Side-chain changes in a minibinder designed against an archaeal transcriptional regulator

The target is a transcriptional regulator from a Desulfurococcaceae archaeon, possibly a single domain of it.

Target sequence: MSSLSPLQCEKFTRELMPALRAALAITMVREYGLSVYRTAKLLDIAPAAVSNYLAERRSNKKLVRKLLEDKKYAIYVKEYSMKIIRNEIRVDEVMCFFCKLFYE

Starting binder sequence: SEEEIAEQRQLIGAMRAFIRWAKRFLRELQREVRAYRRAAAEEESEEEAEELAEEAEEARQQAQFVRFMIRKERAEVRRAKRRLRRLQRANS

Folding the sequences together gives this model.
């Protein structure tokens, strides 16, 4: 229980990654006021994907809500969204951080 | 350029939104600290009172981290405002 196998991490990040992209996109647009197109560029996804996330489509809604609202995760979603906007971190680096956070 | 000016304005707006959210989050954490401390003071079990006090301390430490982030972000806003003024002068 105390250690994460490579397979568990890979499977978890496949389920986590769309939810995290959705949470970051929602934060950038709804909280920070960025356009759909700027958000899509920053997250390296299509503008249609951002629009789908804002409509709560194409992602695990329960996991997205947890990332946005749970005290443990919400602060980091807000912080890393801002760091991405400032070009201080890449979105793929943020994915690695959240994988570790979920297993601690 | 006009594009650079627009980008700095958008960045300043985003950073101000982060600060607003963080201030709300800080107030919530401060309420949690008080609530846990009150619960600990009212709890008859010494072990459970200690656990509640530990929850209060965790919330307090997170509140300190949020205060640090607000201070850092305010400094970033000041820097972005200086960049904006320089861009506006160069564009006039």
């Amino acid at each position: 229980m105390s250690s994460l196998s490579p397979l568990q991490c890979e499977k978890f990040t496949r389920e986590l990654m769309p939810a995290l992209r959705a949470a970051l996109a929602i934060t950038m647009v709804r909280e920070y006021g960025l356009s759909v197109y700027r958000t899509a560029k920053l997250l390296d996804i299509a503008p249609a994907a951002v629009s789908n996330y804002l409509a709560e489509r194409r992602s695990n809604k329960k996991l997205v809500r947890k990332l946005l609202e749970d005290k443990k995760y919400a602060i980091y979603v807000k912080e890393y969204s801002m760091k991405i906007i400032r070009n201080e971190i890449r979105v793929d680096e943020v994915m690695c951080f959240f994988c570790k956070l979920f297993y601690e | 350029s006009e594009e650079e000016i627009a980008e700095q304005r958008q960045l300043i707006g985003a950073m101000r939104a982060f600060i607003r959210w963080a201030k709300r989050f800080l107030r919530e954490l401060q309420r949690e600290v008080r609530a846990y401390r009150r619960a600990a003071a009212e709890e008859e079990s010494e072990e459970e009172a200690e656990e509640l006090a530990e929850e209060a301390e965790e919330a307090r430490q997170q509140a300190q981290f949020v205060r640090f982030m607000i201070r850092k972000e305010r400094a970033e806003v000041r820097r972005a405002k200086r960049r904006l003024r320089r861009l506006q002068r160069a564009n006039s």

All structures and effects on binding described here come from prediction, and none from laboratory measurement.

The first variant carries L11D in the binder's first helix, where leucine only grazes the target's I85 and R86. Introduced into this binder, L11D is predicted to be neutral for binding. The aspartate forms a salt bridge with the target's R38 and rests against I85, but the binder's Q10 loses its hydrogen bond to R38, so gains and losses may cancel. The starting design remains the current lead.

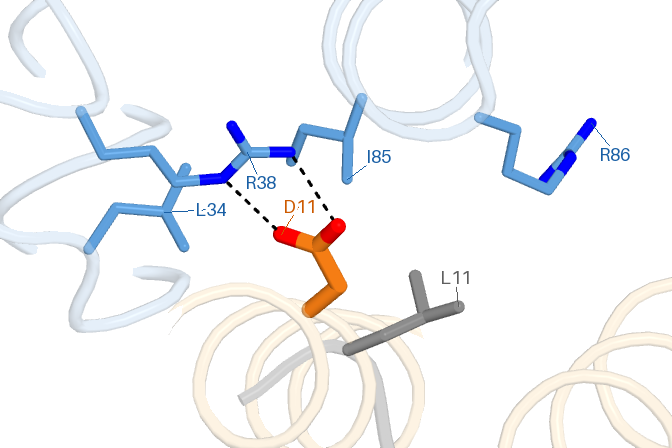
L11D beside the target's L34, R38, I85 and R86, with the old side chain gray, the new one orange and target residues blue. Here and below, any dashes link polar atoms that lie close in one sampled model; some don't hold up in repeat predictions, and the text doesn't count them.

The next variant pairs E32D in the first helix with A59N in the second. E32 forms a salt bridge with the target's K71, while A59 has no steady contact. Together the changes strengthen predicted binding. The shorter aspartate keeps the bridge and the asparagine adds a hydrogen bond to K71, so the two may hold the flexible lysine more firmly. Both are carried forward as the current lead.

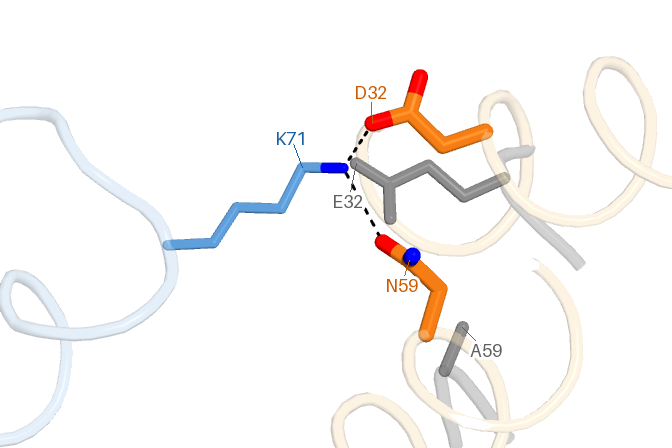
E32D and A59N with the target's K71.

A17G and W21R alter the first helix, where A17 lies against the target's Y32 and W21 spans its E31, A74, I75 and K78. Predicted binding after these changes deteriorates sharply, and no reliable bound arrangement emerges. Glycine tends to destabilize helices, and arginine is a poor substitute for a broad aromatic ring, so either could be responsible. Neither is kept.

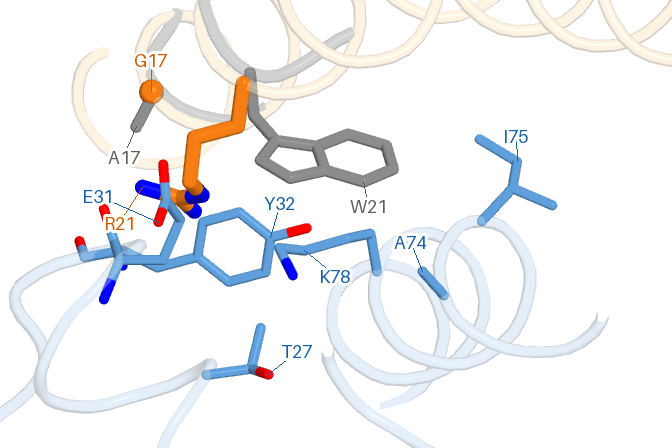
W21R and A17G laid onto the earlier design's pose, near the target's E31, Y32, I75 and K78.

Consider M15A with A17R, replacing first-helix residues that rest on the target's M82 and Y32, respectively. The pair worsens predicted binding and is set aside. Arginine keeps the Y32 contact and hydrogen-bonds to the target's E31 backbone, but alanine hardly reaches M82, and the binder's W21 and R24 lose hold of E31. The lost packing and salt bridge probably outweigh the new bond.

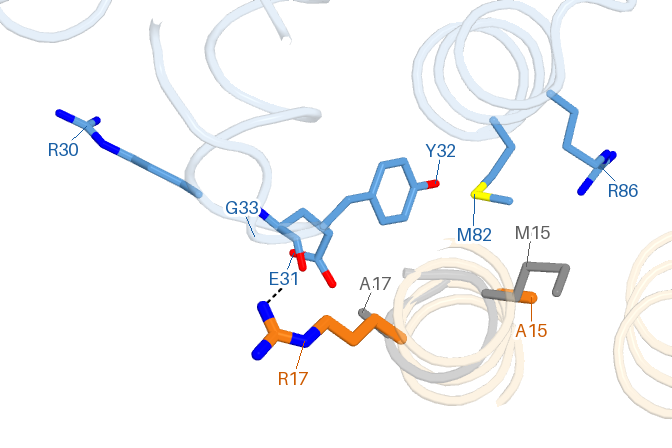
A17R and M15A near the target's E31, Y32 and M82.

A14Y, N59T and E73A affect both helices. A14 sits against the target's Y32, N59 hydrogen-bonds to its K71, and E73 pairs with its R86. With these changes, predicted affinity falls steeply and no dependable complex is obtained. Tyrosine may be too large for the space beside Y32, although two polar contacts are put at risk at the same time. The current lead stands.

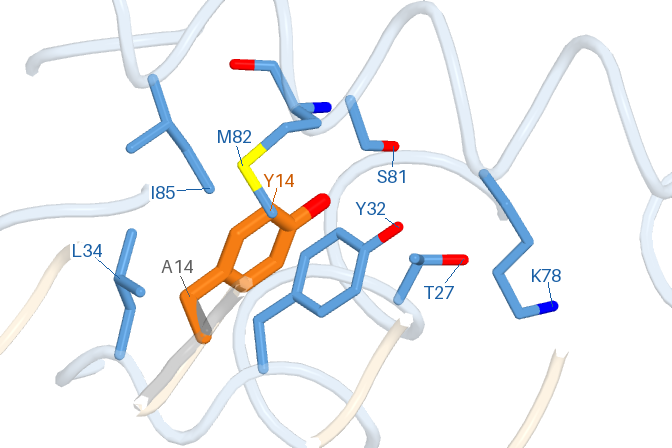
A14Y laid onto the earlier design's pose, near the target's Y32, L34, M82 and I85.

R24N replaces a first-helix arginine that forms a salt bridge with the target's E31. The change is predicted to be neutral for binding and is not adopted. Asparagine makes no lasting contact, which suggests that the bridge contributes little, as is common for ion pairs exposed to water.

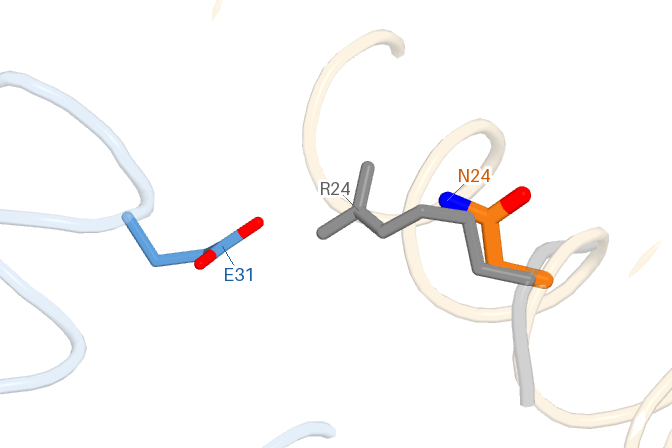
R24N with the target's E31.

A14F and D32K change the binder's alanine against the target's Y32 and its aspartate paired with the target's K71. In the model, they weaken binding severely, leaving no credible pose, and are discarded. Phenylalanine could crowd Y32, while lysine would turn attraction to K71 into repulsion. The two explanations cannot be separated here.

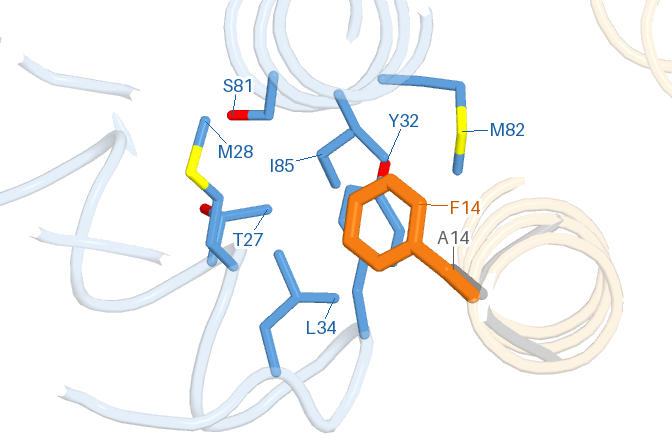
A14F laid onto the earlier design's pose, near the target's Y32, L34, M82 and I85.

Q10F, F18Y and W21Q all lie in the first helix. Q10 hydrogen-bonds to the target's R38, F18 contacts its Y32, I75 and K78, and W21 covers its E31, A74, I75 and K78. Computed binding deteriorates greatly, with no trustworthy placement of the binder, so the current lead is retained. Losing the tryptophan's nonpolar surface is a plausible cause, but the other changes may contribute.

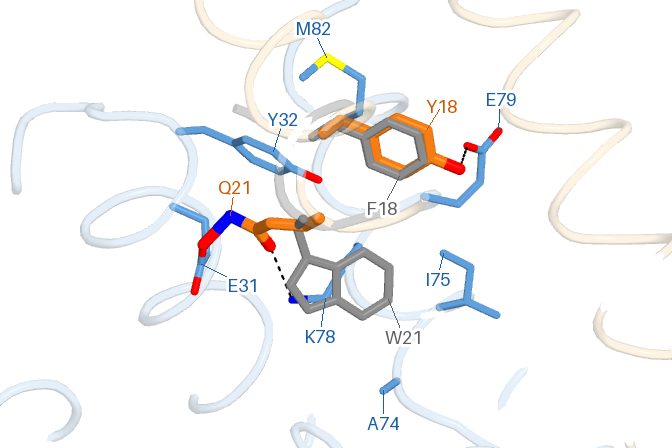
F18Y and W21Q near the target's Y32, I75, K78 and M82.

Consider M69L, in the second helix, where methionine lies against the target's E79. This change improves predicted binding and joins the current lead. Leucine keeps the E79 contact and also reaches the target's I75. Its branched, less flexible side chain probably fits this nonpolar patch more snugly.

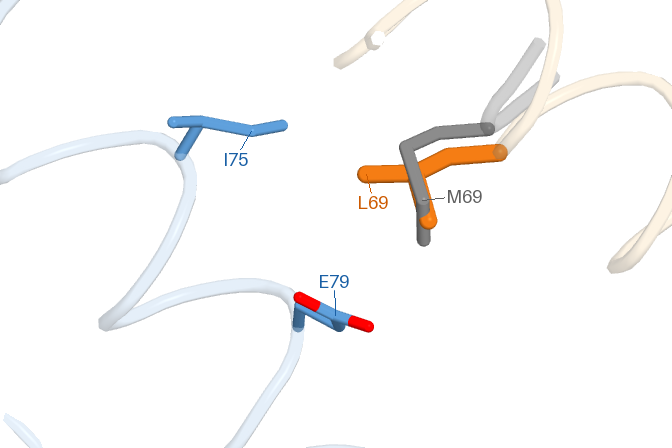
M69L with the target's I75 and E79.

Q62L, F65Y and E76L also lie in the second helix. Q62 hydrogen-bonds to the target's K71 backbone, F65 rests on its Y76, and E76 touches its R86 while close to the similarly charged E88. With all three, predicted affinity rises, and the variant becomes the current lead. L62 now meets the target's I75, Y65 lies against E79 and hydrogen-bonds to it, and L76 keeps the R86 contact without an acidic group near E88. Each could help, but the gain belongs to the set.

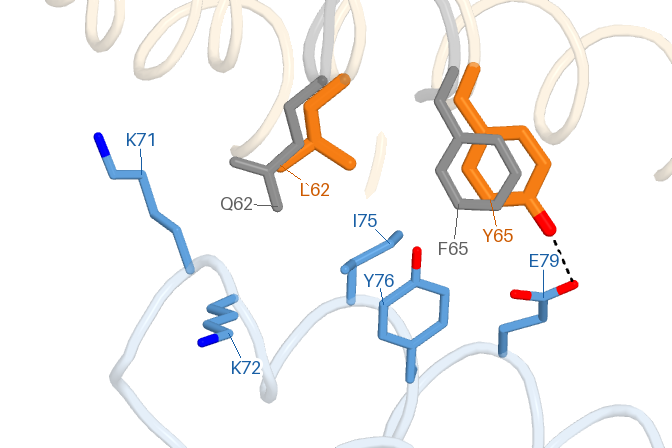
F65Y and Q62L near the target's K71, I75, Y76 and E79.

The next variant combines W21E, F25L and L76S. W21 contacts the target's E31, I75 and K78, F25 its K71 and I75, and L76 its R86. These changes are a predicted setback for binding and are dropped. Leucine preserves the contacts of F25, but glutamate loses I75 and brings negative charge near E31, and serine scarcely reaches R86. Reduced nonpolar contact and charge repulsion are the likely costs.

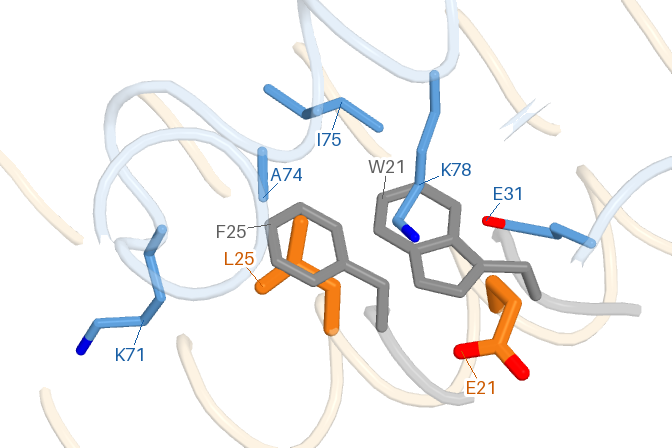
W21E and F25L near the target's E31, K71, I75 and K78.

A14V enlarges the first-helix alanine resting on the target's Y32. It leaves predicted binding essentially as it is, and the current lead stays. Valine additionally reaches the target's M82 and I85, while the binder's L62 and L76 lose their contacts with the target's I75 and R86. The site seems to accept a modest nonpolar enlargement without net benefit.

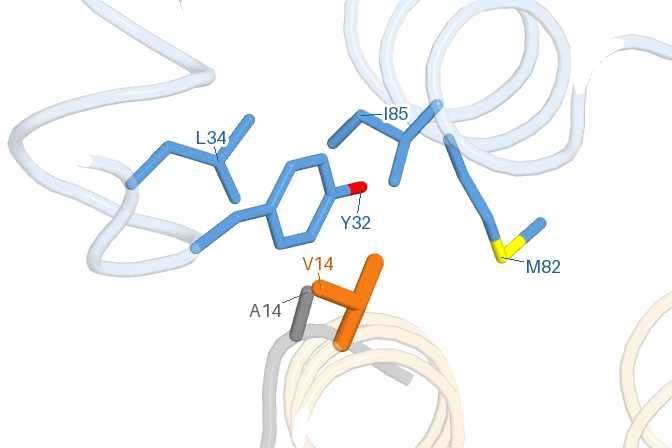
A14V with the target's Y32, L34, M82 and I85.

K72H replaces a second-helix lysine that lies near two positive target residues, K83 and R86. Predicted binding remains comparable, and the change is not kept. The largely uncharged histidine only brushes R86, so the repulsion it removes was probably weak.

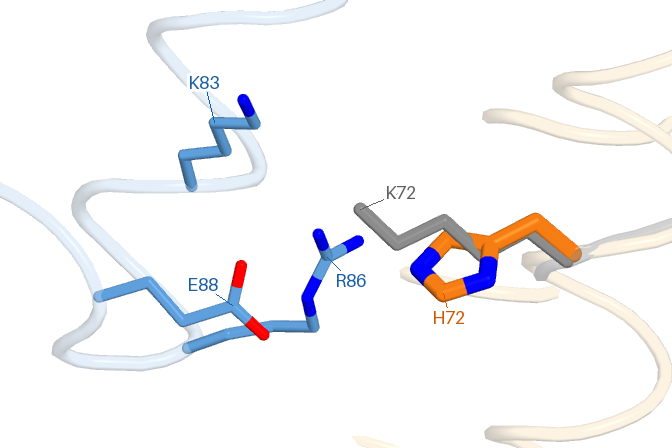
K72H near the target's K83, R86 and E88.

Consider F18Y, Y36R and Y65I. F18 rests on the target's Y32 and K78, Y36 in the first helix has no steady contact, and Y65 hydrogen-bonds to the target's E79. The combination worsens predicted binding and is rejected. Y18 adds contact with the target's M82 and its own bond to E79, but neither R36 nor I65 engages the target, and the binder's Q10, N59 and L62 lose contacts. Weaker attachment of the second helix may explain the decline.

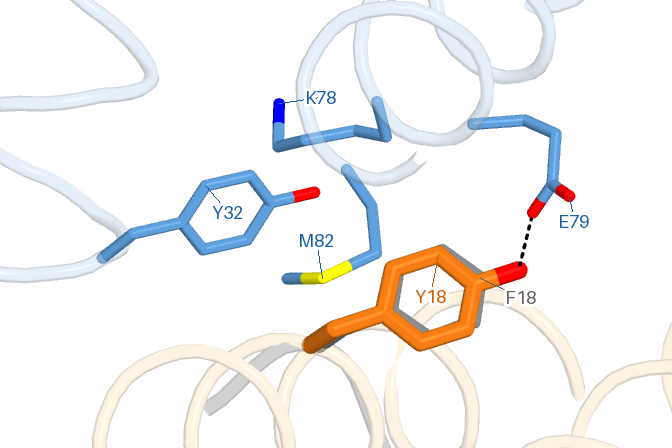
F18Y with the target's Y32, K78, E79 and M82.

F18M alone replaces the ring lying against the target's Y32 and K78. With this change, predicted affinity stays about where it was, as does the current lead. Methionine keeps Y32 and exchanges K78 for the target's E79 and M82, suggesting that this position needs nonpolar bulk more than an aromatic ring.

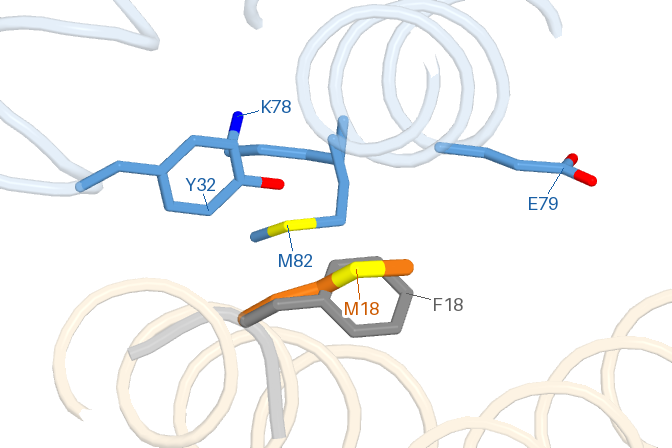
F18M with the target's Y32, K78, E79 and M82.

Y36L changes a first-helix residue with no consistent target contact. It is computed to be neutral for binding and is not adopted. Leucine makes no steady contact either, as expected for a position outside the interface.

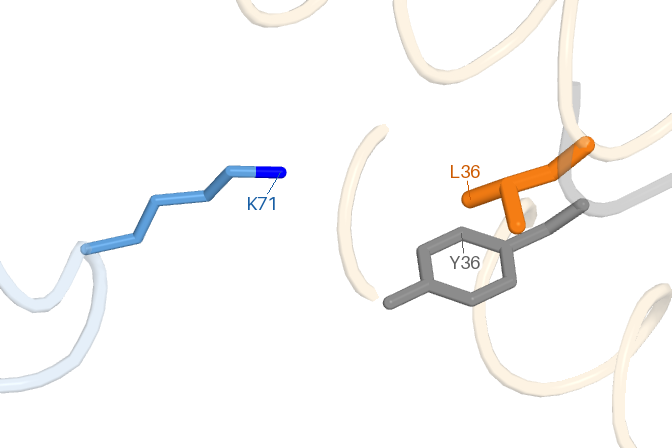
Y36L with the target's K71.

D32Y, V66Y and K72E follow. The binder's D32 pairs with the target's K71, V66 in the second helix touches the target's I75, and the binder's K72 lies near the target's K83 and R86. Together they weaken predicted binding and are not retained. The tyrosine at 32 hardly touches K71, Y66 trades I75 for a hydrogen bond to the target's E79, and E72 finds no steady partner. The binder's L62 also leaves I75, so losses around K71 and I75 probably dominate.

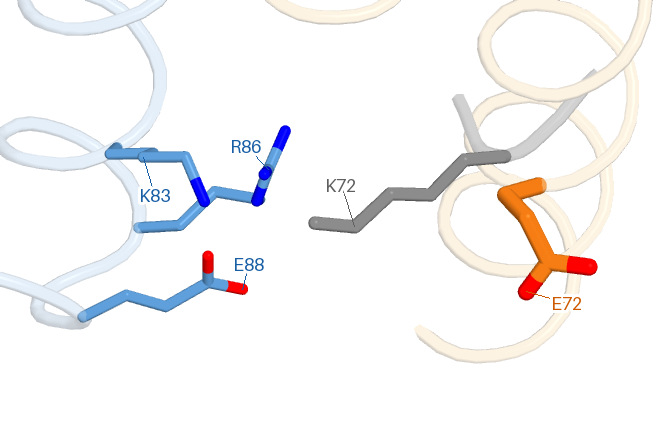
K72E near the target's K83, R86 and E88.

N59W replaces the second-helix asparagine that hydrogen-bonds to the target's K71. Modelled binding remains comparable, and the current lead is unchanged. Tryptophan lies against the target's K71 and K72, and the binder's E55 gains a salt bridge to the latter. These contacts may compensate for the hydrogen bonds lost at position 59 and at the binder's Q10.

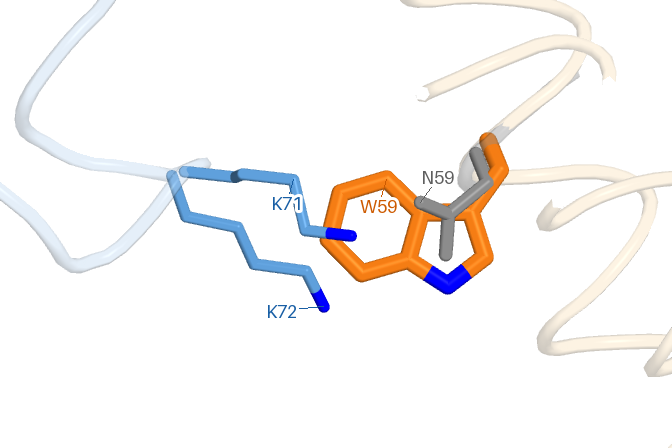
N59W with the target's K71 and K72.

Consider A14D with F18M, at two first-helix positions that contact the target's Y32, with F18 also touching its K78. The pair greatly worsens predicted binding, yields no convincing complex and is discarded. Because F18M alone is neutral in the same design, A14D is implicated, at least in this combination. Burying a charge beside the target's Y32, M82 and I85 is likely to be costly.

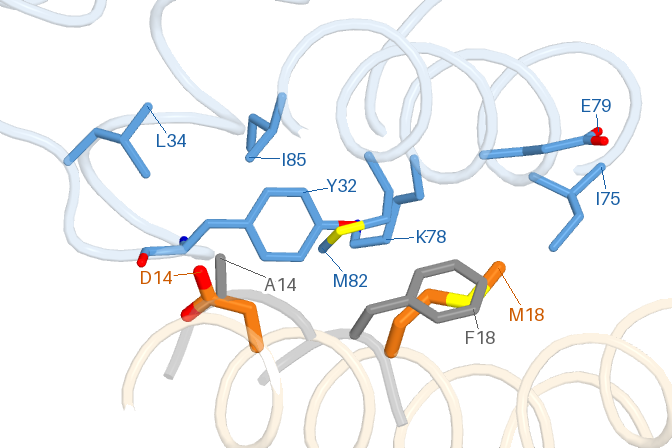
A14D and F18M near the target's Y32, K78, M82 and I85.

The best design overall carries E32D, A59N, Q62L, F65Y, M69L and E76L. It is predicted to bind far better than the starting design, and its interface is modelled with confidence.

Final binder sequence: SEEEIAEQRQLIGAMRAFIRWAKRFLRELQRDVRAYRRAAAEEESEEEAEELAEEAEENRQLAQYVRFLIRKERALVRRAKRRLRRLQRANS

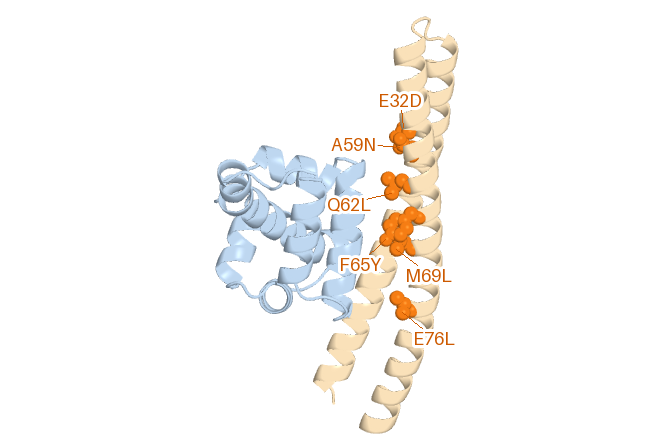
The final complex, with the target pale blue, the binder pale orange and side chains that differ from the start as orange spheres.

For this target, the predictions favor a largely nonpolar interface bordered by polar contacts. Around the target's Y32 and M82, they favor a small nonpolar residue at binder position 14, alanine at 17, methionine at 15, and phenylalanine or methionine at 18. The target's I75 is best covered by the binder's W21, F25, L62, V66 and L69, with leucine at 69 the one gain traced to a single change. The target's K71 suits an acidic residue at 32 and asparagine or tryptophan at 59. Its E79 suits tyrosine at 65, and its R86 is met by the binder's E73 and L76.

The predictions argue against aromatic or acidic residues at binder position 14, polar replacements for W21 and loss of the negative charge at 32, although all of these occur only alongside other changes. Little is gained or lost by the single changes tried at positions 11, 24, 36 and 72, so an added or removed charge contact at the margin seems to matter less than close packing around the target's Y32 and I75.